User: What surface does the binder cover? The target is a RusA family crossover junction endodeoxyribonuclease from Streptococcus, possibly just one domain of it.

Target: MKLTLNIEPKPQSRPRLAVVRGRASAYEKNDMRLWRRQCALLVRNQWKGKKHDAALKVKATFYIKPTKQLLNTKYKRPMLEAETIPVATLPDTDNYIKSLFDSISDAGCVWTDDGRVSEIWAKKVYSLNPRIEVEIEELHE

Starting minibinder: QNDLIKIQKKMVKKIKYSNITKQQLKKAVKKELKKSGSKHFSKENEELFLEWMLELYDDYQEERRRRRQ

The two are predicted to dock like this:
């Protein structure tokens, strides 16, 4: 089953110690939590399949907002529009996978646990239409 | 859909930039969900959305209290 999540991809942030008298700041935590809940509601609204309890394959494409330099590079515009330009900079792809999987788990309708994911294929590319495309299938025994 | 994200962004702005109470937020969220129509959202998803918005309210109020201290 394929999902199109119309939300700008957000990488998982590391827990941060913003030290005010030895206390961590919760400010970035709220923004991360907000994003995950937004993404989870998109998943719940689109998911029409069963809740999977078997081994799964996931294919994810993260469509990342272009840099200003890329937007101003006219000869690359056709490749940008075709969504064929790989993102080869930070944030790391695994941080995008983490935030996505946490959101799917929070949605509660797709899998019993993300540990069911045995196989994952992921890429990040530049796009004029930032979003996440996710395909989830049971692995054949 | 984008409608839930639009509602959420609108409510977060109210939480951040106004003196909205938790009960006022609850009423505002319910009003926006009614405008969107139940066809796009199950009752369960609307209840979960409301629950999550009220938790976010509490989180932002706790952040404000920390900043004052």
């Amino acid at each position: 089953m394929k999902l199109t999540l119309n939300i700008e991809p957000k990488p998982q942030s590391r827990p941060r110690l913003a030290v005010v008298r030895g206390r961590a700041s919760a400010y970035e935590k709220n923004d991360m939590r907000l994003w995950r809940r937004q993404c989870a509601l998109l998943v719940r609204n689109q998911w029409k399949g069963k809740k999977h309890d078997a081994a799964l394959k996931v294919k994810a494409t993260f469509y990342i907002k272009p840099t200003k330099q890329l937007l101003n590079t006219k000869y690359k515009r056709p490749m940008l529009e075709a969504e064929t330009i790989p993102v080869a900079t930070l944030p790391d792809t695994d941080n995008y996978i983490k935030s996505l999987f946490d959101s799917i788990s929070d949605a509660g309708c797709v899998w019993t646990d993300d540990g069911r994911v045995s196989e994952i294929w992921a890429k990040k590319v530049y796009s004029l239409n930032p979003r996440i495309e996710v395909e989830i299938e049971e692995l054949h025994e | 859909q984008n409608d839930l994200i639009k509602i959420q962004k609108k409510m977060v702005k109210k939480i951040k930039y106004s003196n909205i109470t938790k009960q006022q937020l609850k009423k505002a969220v319910k009003k926006e969900l009614k405008k969107s129509g139940s066809k796009h959202f199950s009752k369960e998803n609307e209840e979960l959305f409301l629950e999550w918005m009220l938790e976010l309210y509490d989180d932002y109020q706790e952040e404000r209290r920390r900043r004052r201290q």

Expert: Mainly a helical face running from the target's Asn30 to Asn45, where leucines sit among arginines and polar residues. The binder meets it with its first and third helices. All structures and binding effects here are computational predictions, not measurements.

User: Give me a call on swapping the binder's Phe41 to Met and Asp59 to Ser: keep, cut, or indifferent?

Expert: Keep; predicted binding improves, making this the incumbent. Loop position 41 only grazes the target's Asn45 either way. Position 59, in the third helix, trades a salt bridge with the target's Arg33 for a hydrogen bond to Asn30, while the binder's Glu63 gains a bridge to Arg16. Neither swap can take sole credit.

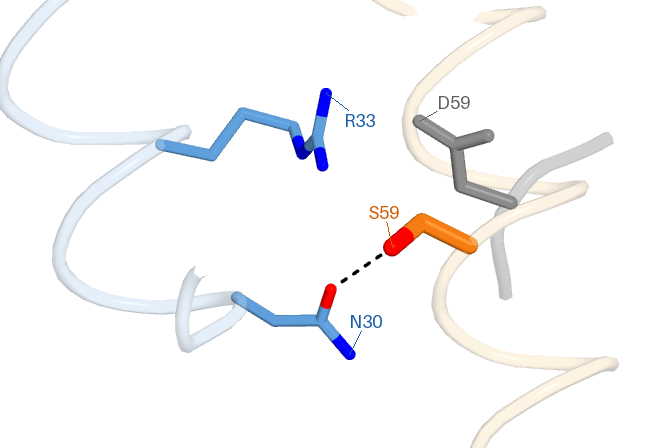
Asp59 to Ser near the target's Asn30 and Arg33, with the old side chain gray, the new one orange and target residues blue. These views use one predicted model apiece and draw its polar contacts as dashes; only those that persist from model to model count as bonds in the text.

User: Describe how the variant with Lys9 to Gln and Trp52 to Tyr binds compared with the incumbent.

Expert: Far more weakly, by prediction, and with no reliable placement. Lys9 has no lasting contact, whereas Trp52 rests against the target's Arg37, Ala40 and Leu41. A smaller ring might fit less well in this setting, but the cause is unresolved.

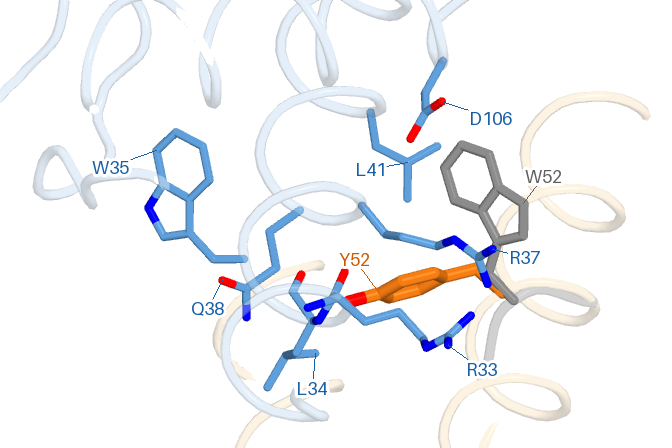
Trp52 to Tyr, overlaid on the earlier pose, near the target's Arg37, Leu41 and Asp106.

User: Do Glu44 to Asp, Glu55 to Arg and Glu63 to Asn push affinity up or down?

Expert: Sharply down in the model, which finds no convincing arrangement. These third-helix glutamates pair with the target's Arg44, Arg37 and Arg16, respectively. Shortening one, reversing another's charge and neutralizing the third probably spoils that match.

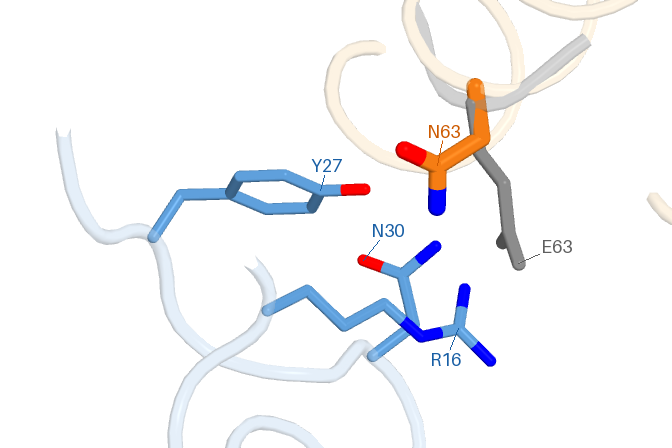
Glu63 to Asn, overlaid on the earlier pose, near the target's Arg16, Tyr27 and Asn30.

User: Are His40 to Lys and Glu55 to Lys likely to strengthen binding?

Expert: No, they probably weaken it greatly, and the docking becomes uncertain. His40 only brushes the target's Asn45, so suspicion falls on Lys55, which puts a positive charge where the target's Arg37 had an acidic partner.

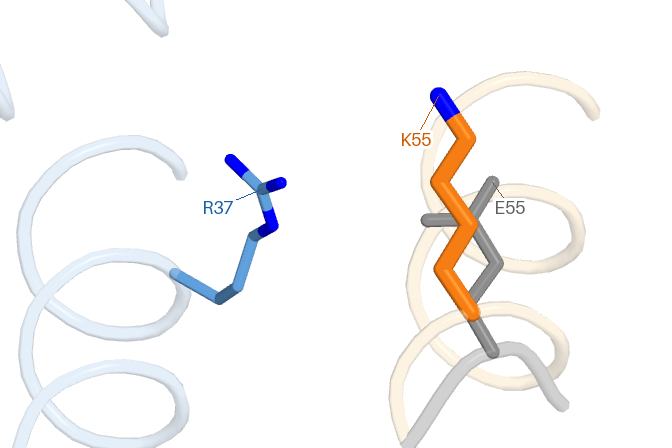
Glu55 to Lys beside the target's Arg37.

User: Ser59 to Arg and Arg66 to Phe: keep, cut, or indifferent?

Expert: Cut; predicted binding collapses, leaving no dependable pose. In the incumbent, Ser59 hydrogen-bonds to the target's Asn30, and Arg66 lies against Ala18 and Tyr27. Arginine at 59 may repel the target's Arg33, though either swap could be responsible.

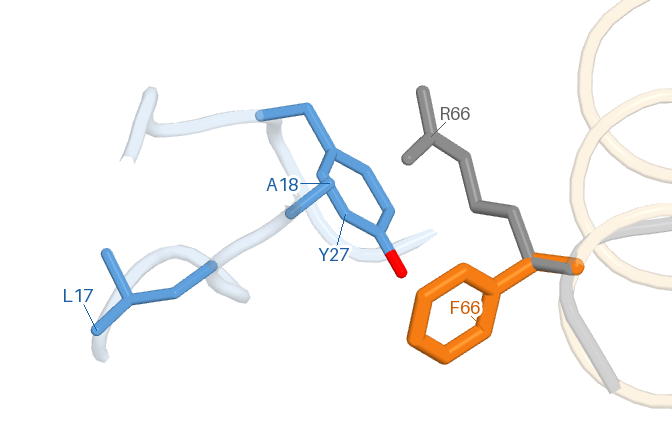
Arg66 to Phe, overlaid on the earlier pose, near the target's Leu17, Ala18 and Tyr27.

User: How does the variant with Phe49 to Ile and Glu55 to Tyr compare?

Expert: It is predicted to bind much more weakly, without a trustworthy position. Isoleucine replaces a ring touching the target's Leu41, and uncharged tyrosine cannot preserve the salt bridge to Arg37. Both could matter.

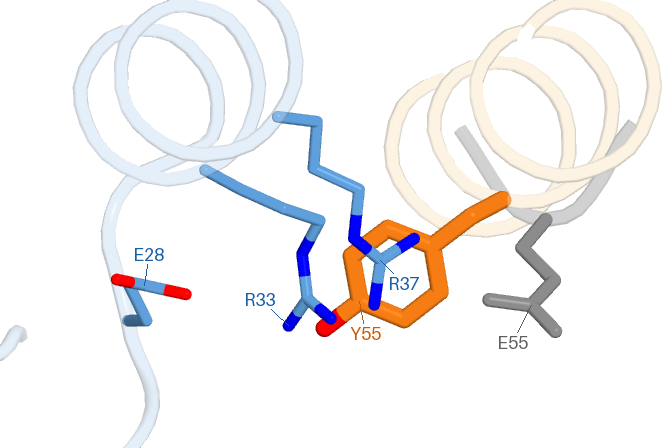
Glu55 to Tyr, overlaid on the earlier pose, near the target's Glu28, Arg33 and Arg37.

User: Up or down for Val12 to Thr, Glu46 to Met and Ser59 to Glu?

Expert: Down, the prediction says, so the incumbent stays. Thr12 still touches the target's Leu34, and position 46 remains out of contact. Glu59 bridges to the target's Arg33, but positions 59, 60 and 63 lose their hold on Asn30, and Glu63 lets go of Arg16. Those losses, or polar threonine beside leucine, may outweigh the new bridge.

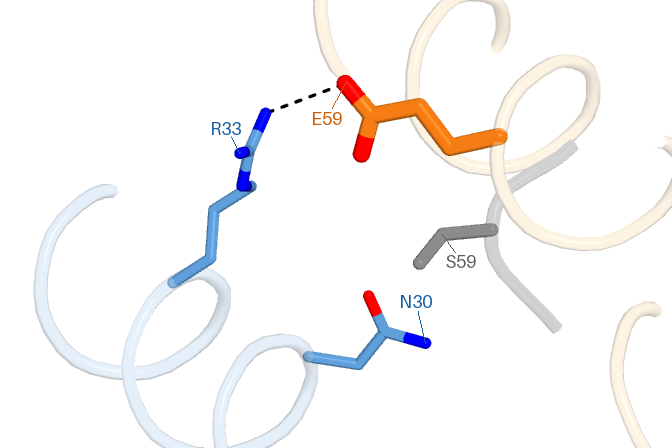
Ser59 to Glu near the target's Asn30 and Arg33.

User: Are Gln8 to Phe and Ser42 to Thr likely to strengthen binding?

Expert: Yes, likely, and both carry forward. In the first helix, Gln8 touches the target's Leu34 and hydrogen-bonds to Gln38. Phenylalanine gives up that bond but spreads across Leu34, Arg37, Gln38 and Leu41. Position 42 has no regular contact either way, so nonpolar burial at 8 seems the better explanation, despite the binder's Glu44 losing its salt bridge.

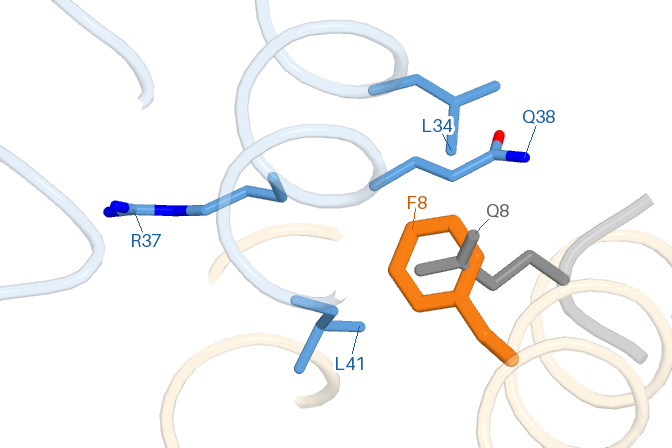
Gln8 to Phe among the target's Leu34, Arg37, Gln38 and Leu41.

User: Your call on Asn45 to Ser and Ser59 to Glu?

Expert: Keep; modelled binding improves. The binder shifts, and its position 45 exchanges a hydrogen bond to the target's Arg44 for one to the target's Asn45, while staying against Arg44. Glu59 replaces hydrogen bonds to the target's Asn30 and Arg33 with a salt bridge to Arg33. Since Glu59 also appears in a losing round, its value may depend on the surrounding residues and pose.

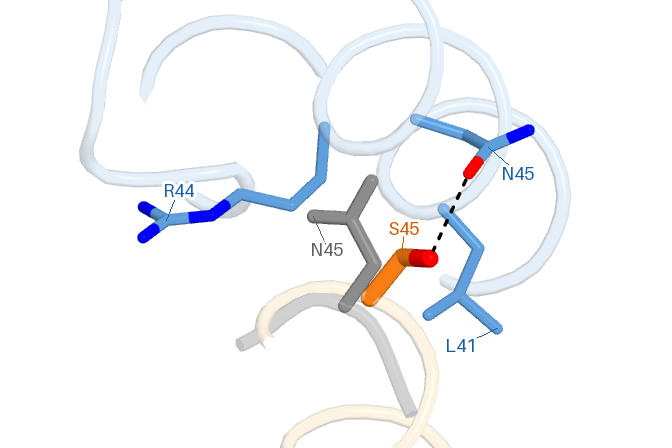
Asn45 to Ser, with the old binder overlaid on the new pose, near the target's Leu41, Arg44 and Asn45.

User: Describe binding with Ile5 to Leu and Lys30 to Ile.

Expert: It is expected to bind about as well as the incumbent, which stays. Leu5 keeps the target's Gln38 and Leu42 and also reaches Ile7, without evident benefit. Position 30, in the second helix, stays off the interface.

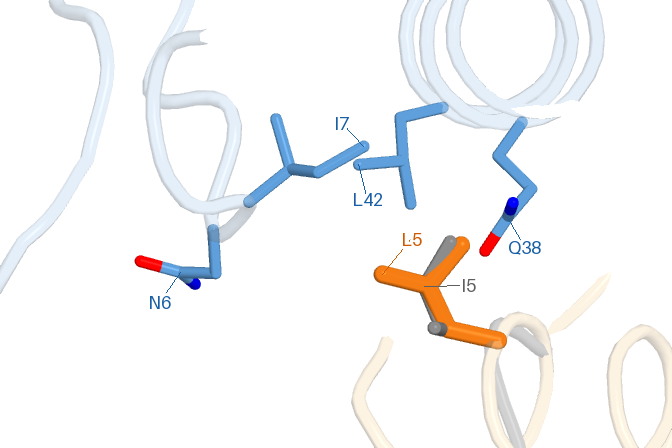
Ile5 to Leu near the target's Ile7, Gln38 and Leu42.

User: Which way do Ile5 to Val and Glu55 to Met push affinity?

Expert: Steeply down, as computed. Shorter Val5 keeps the target's Leu42 but loses Gln38, and neutral Met55 only skims Arg37. The binder's Glu59 picks up a bridge to Arg37, apparently without compensating.

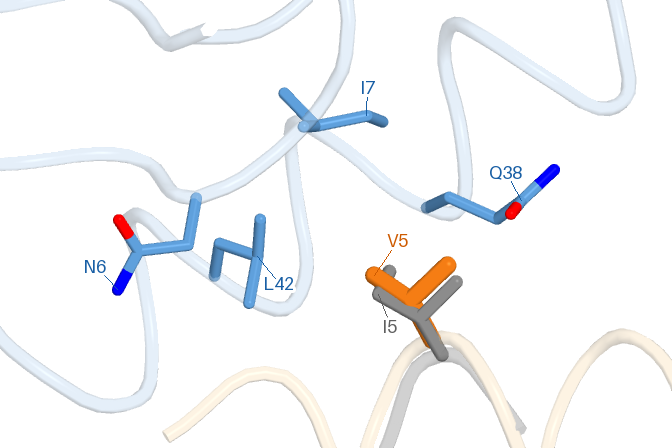
Ile5 to Val near the target's Ile7, Gln38 and Leu42.

User: Are Ile5 to Leu, Lys9 to Gln and Trp52 to Tyr likely to strengthen binding?

Expert: Yes, likely; this becomes the incumbent. Leu5 adds the target's Ile7, and Gln9 hydrogen-bonds to Gln38, which lysine only brushed. Tyr52 retains the target's Arg37, Ala40 and Leu41 but loses Asp106, while Glu59 gains a bridge to Arg37. Gln9 and Tyr52 fare badly in round two, so intervening swaps such as Phe8, or the accompanying Leu5, may make the difference.

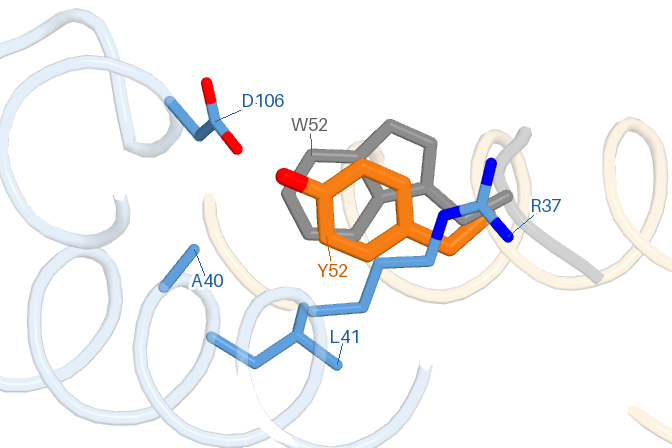
Trp52 to Tyr near the target's Arg37, Ala40, Leu41 and Asp106.

User: Keep, cut, or indifferent on Ser45 to Ala, Phe49 to Leu and Leu56 to Tyr?

Expert: Keep all three; predicted binding improves. Ala45 still touches the target's Asn45 but loses its hydrogen bond and the Arg44 contact, while the binder's Thr42 gains a bond to that asparagine. Leu49 stays against the target's Leu41, and Tyr56 keeps Leu34 but leaves Arg37. These contacts don't clearly explain the gain.

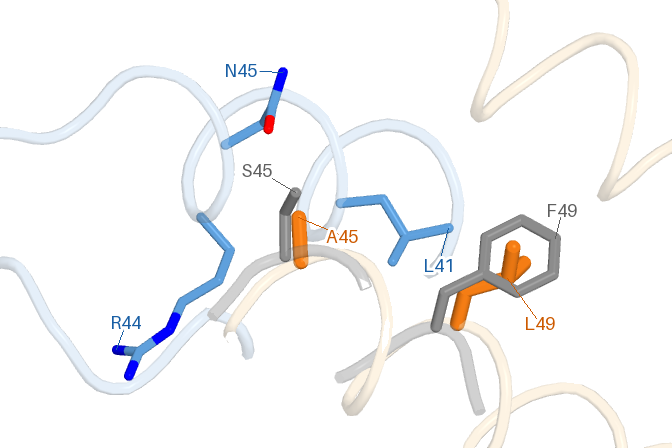
Ser45 to Ala and Phe49 to Leu near the target's Leu41, Arg44 and Asn45.

User: How does binding compare with Lys16 to Gln and Lys30 to Ile?

Expert: It is predicted to be about the same, so neither is adopted. Neither position engages the target consistently, before or after.

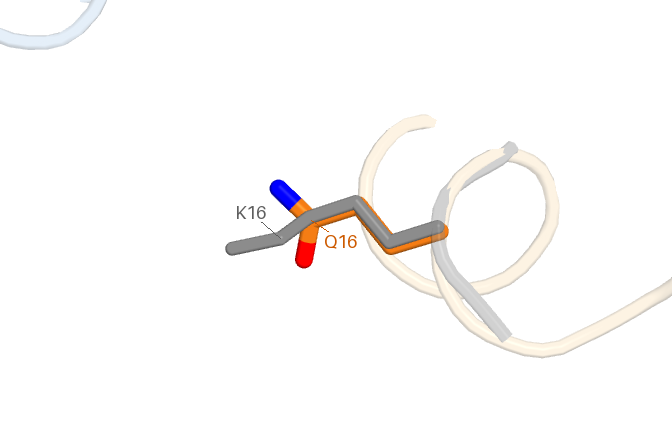
Lys16 to Gln, with no target residue close enough to draw.

User: Up or down for Leu49 to Ile and Glu55 to Ala?

Expert: Far down in the prediction. Ile49 scarcely reaches the target's Leu41, Ala55 forfeits the Arg37 bridge, and the binder's His40 and Thr42 lose their hydrogen bonds to Asn45. A new bridge from the binder's Glu51 to Arg44 seems insufficient.

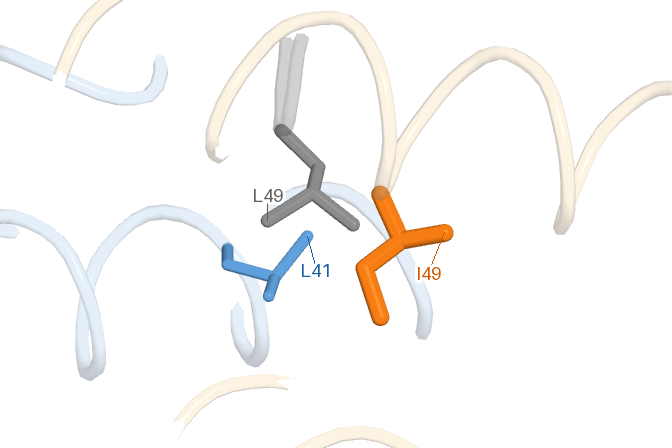
Leu49 to Ile beside the target's Leu41.

User: Are Leu4 to Tyr, Phe8 to Ala and Gln9 to Phe likely to strengthen binding?

Expert: No, they probably weaken it severely, and no credible pose emerges. Tyrosine adds bulk where Leu4 meets the target's Asn45, alanine removes the ring spanning Leu34 to Leu41, and Phe9 cannot make glutamine's hydrogen bond to Gln38. Any could contribute.

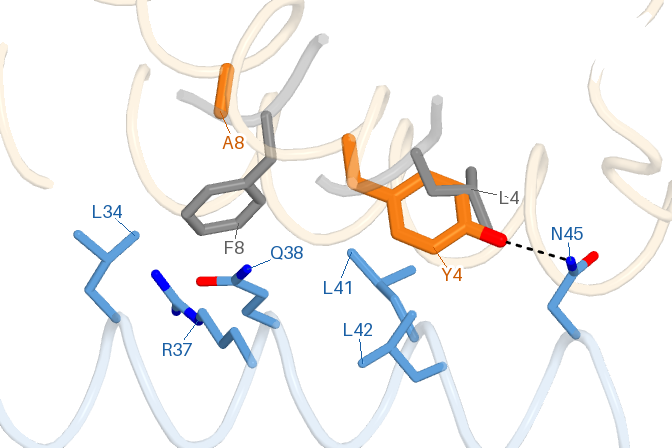
Leu4 to Tyr and Phe8 to Ala near the target's Leu34, Gln38, Leu41 and Asn45.

User: Which design comes out best?

Expert: The one from round thirteen, predicted to bind far better than the start, with a confidently modelled interface.

Final design: QNDLLKIFQKMVKKIKYSNITKQQLKKAVKKELKKSGSKHMTKEAEELLLEYMLEYYDEYQEERRRRRQ

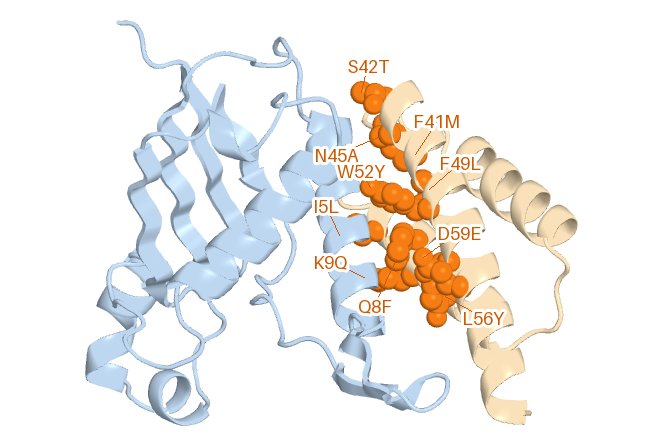
The final complex, target pale blue and binder pale orange, with side chains that differ from the start as orange spheres.

User: What does this target want from a binder?

Expert: The predictions favor nonpolar cover for its leucines, with acids facing its arginines. The binder's Phe8, Leu48, Leu49 and Tyr52 surround the target's Leu41; Phe8, Val12 and Tyr56 cover Leu34; and Leu5 meets Ile7 and Leu42. Glu55 and Glu59 pair with the target's Arg37, and Glu59 also with Arg33. Hydrogen bonds run from Gln9 to the target's Gln38, from His40 and Thr42 to Asn45, and from Glu63 to Asn30.

Above all, they favor keeping Glu55: every variant replacing it fares far worse, though each carries another swap too. More tentatively, they argue against positive charge at 59, isoleucine at 49 and small side chains at 5 or 8. Swaps away from the interface, at 16 and 30, show no predicted benefit.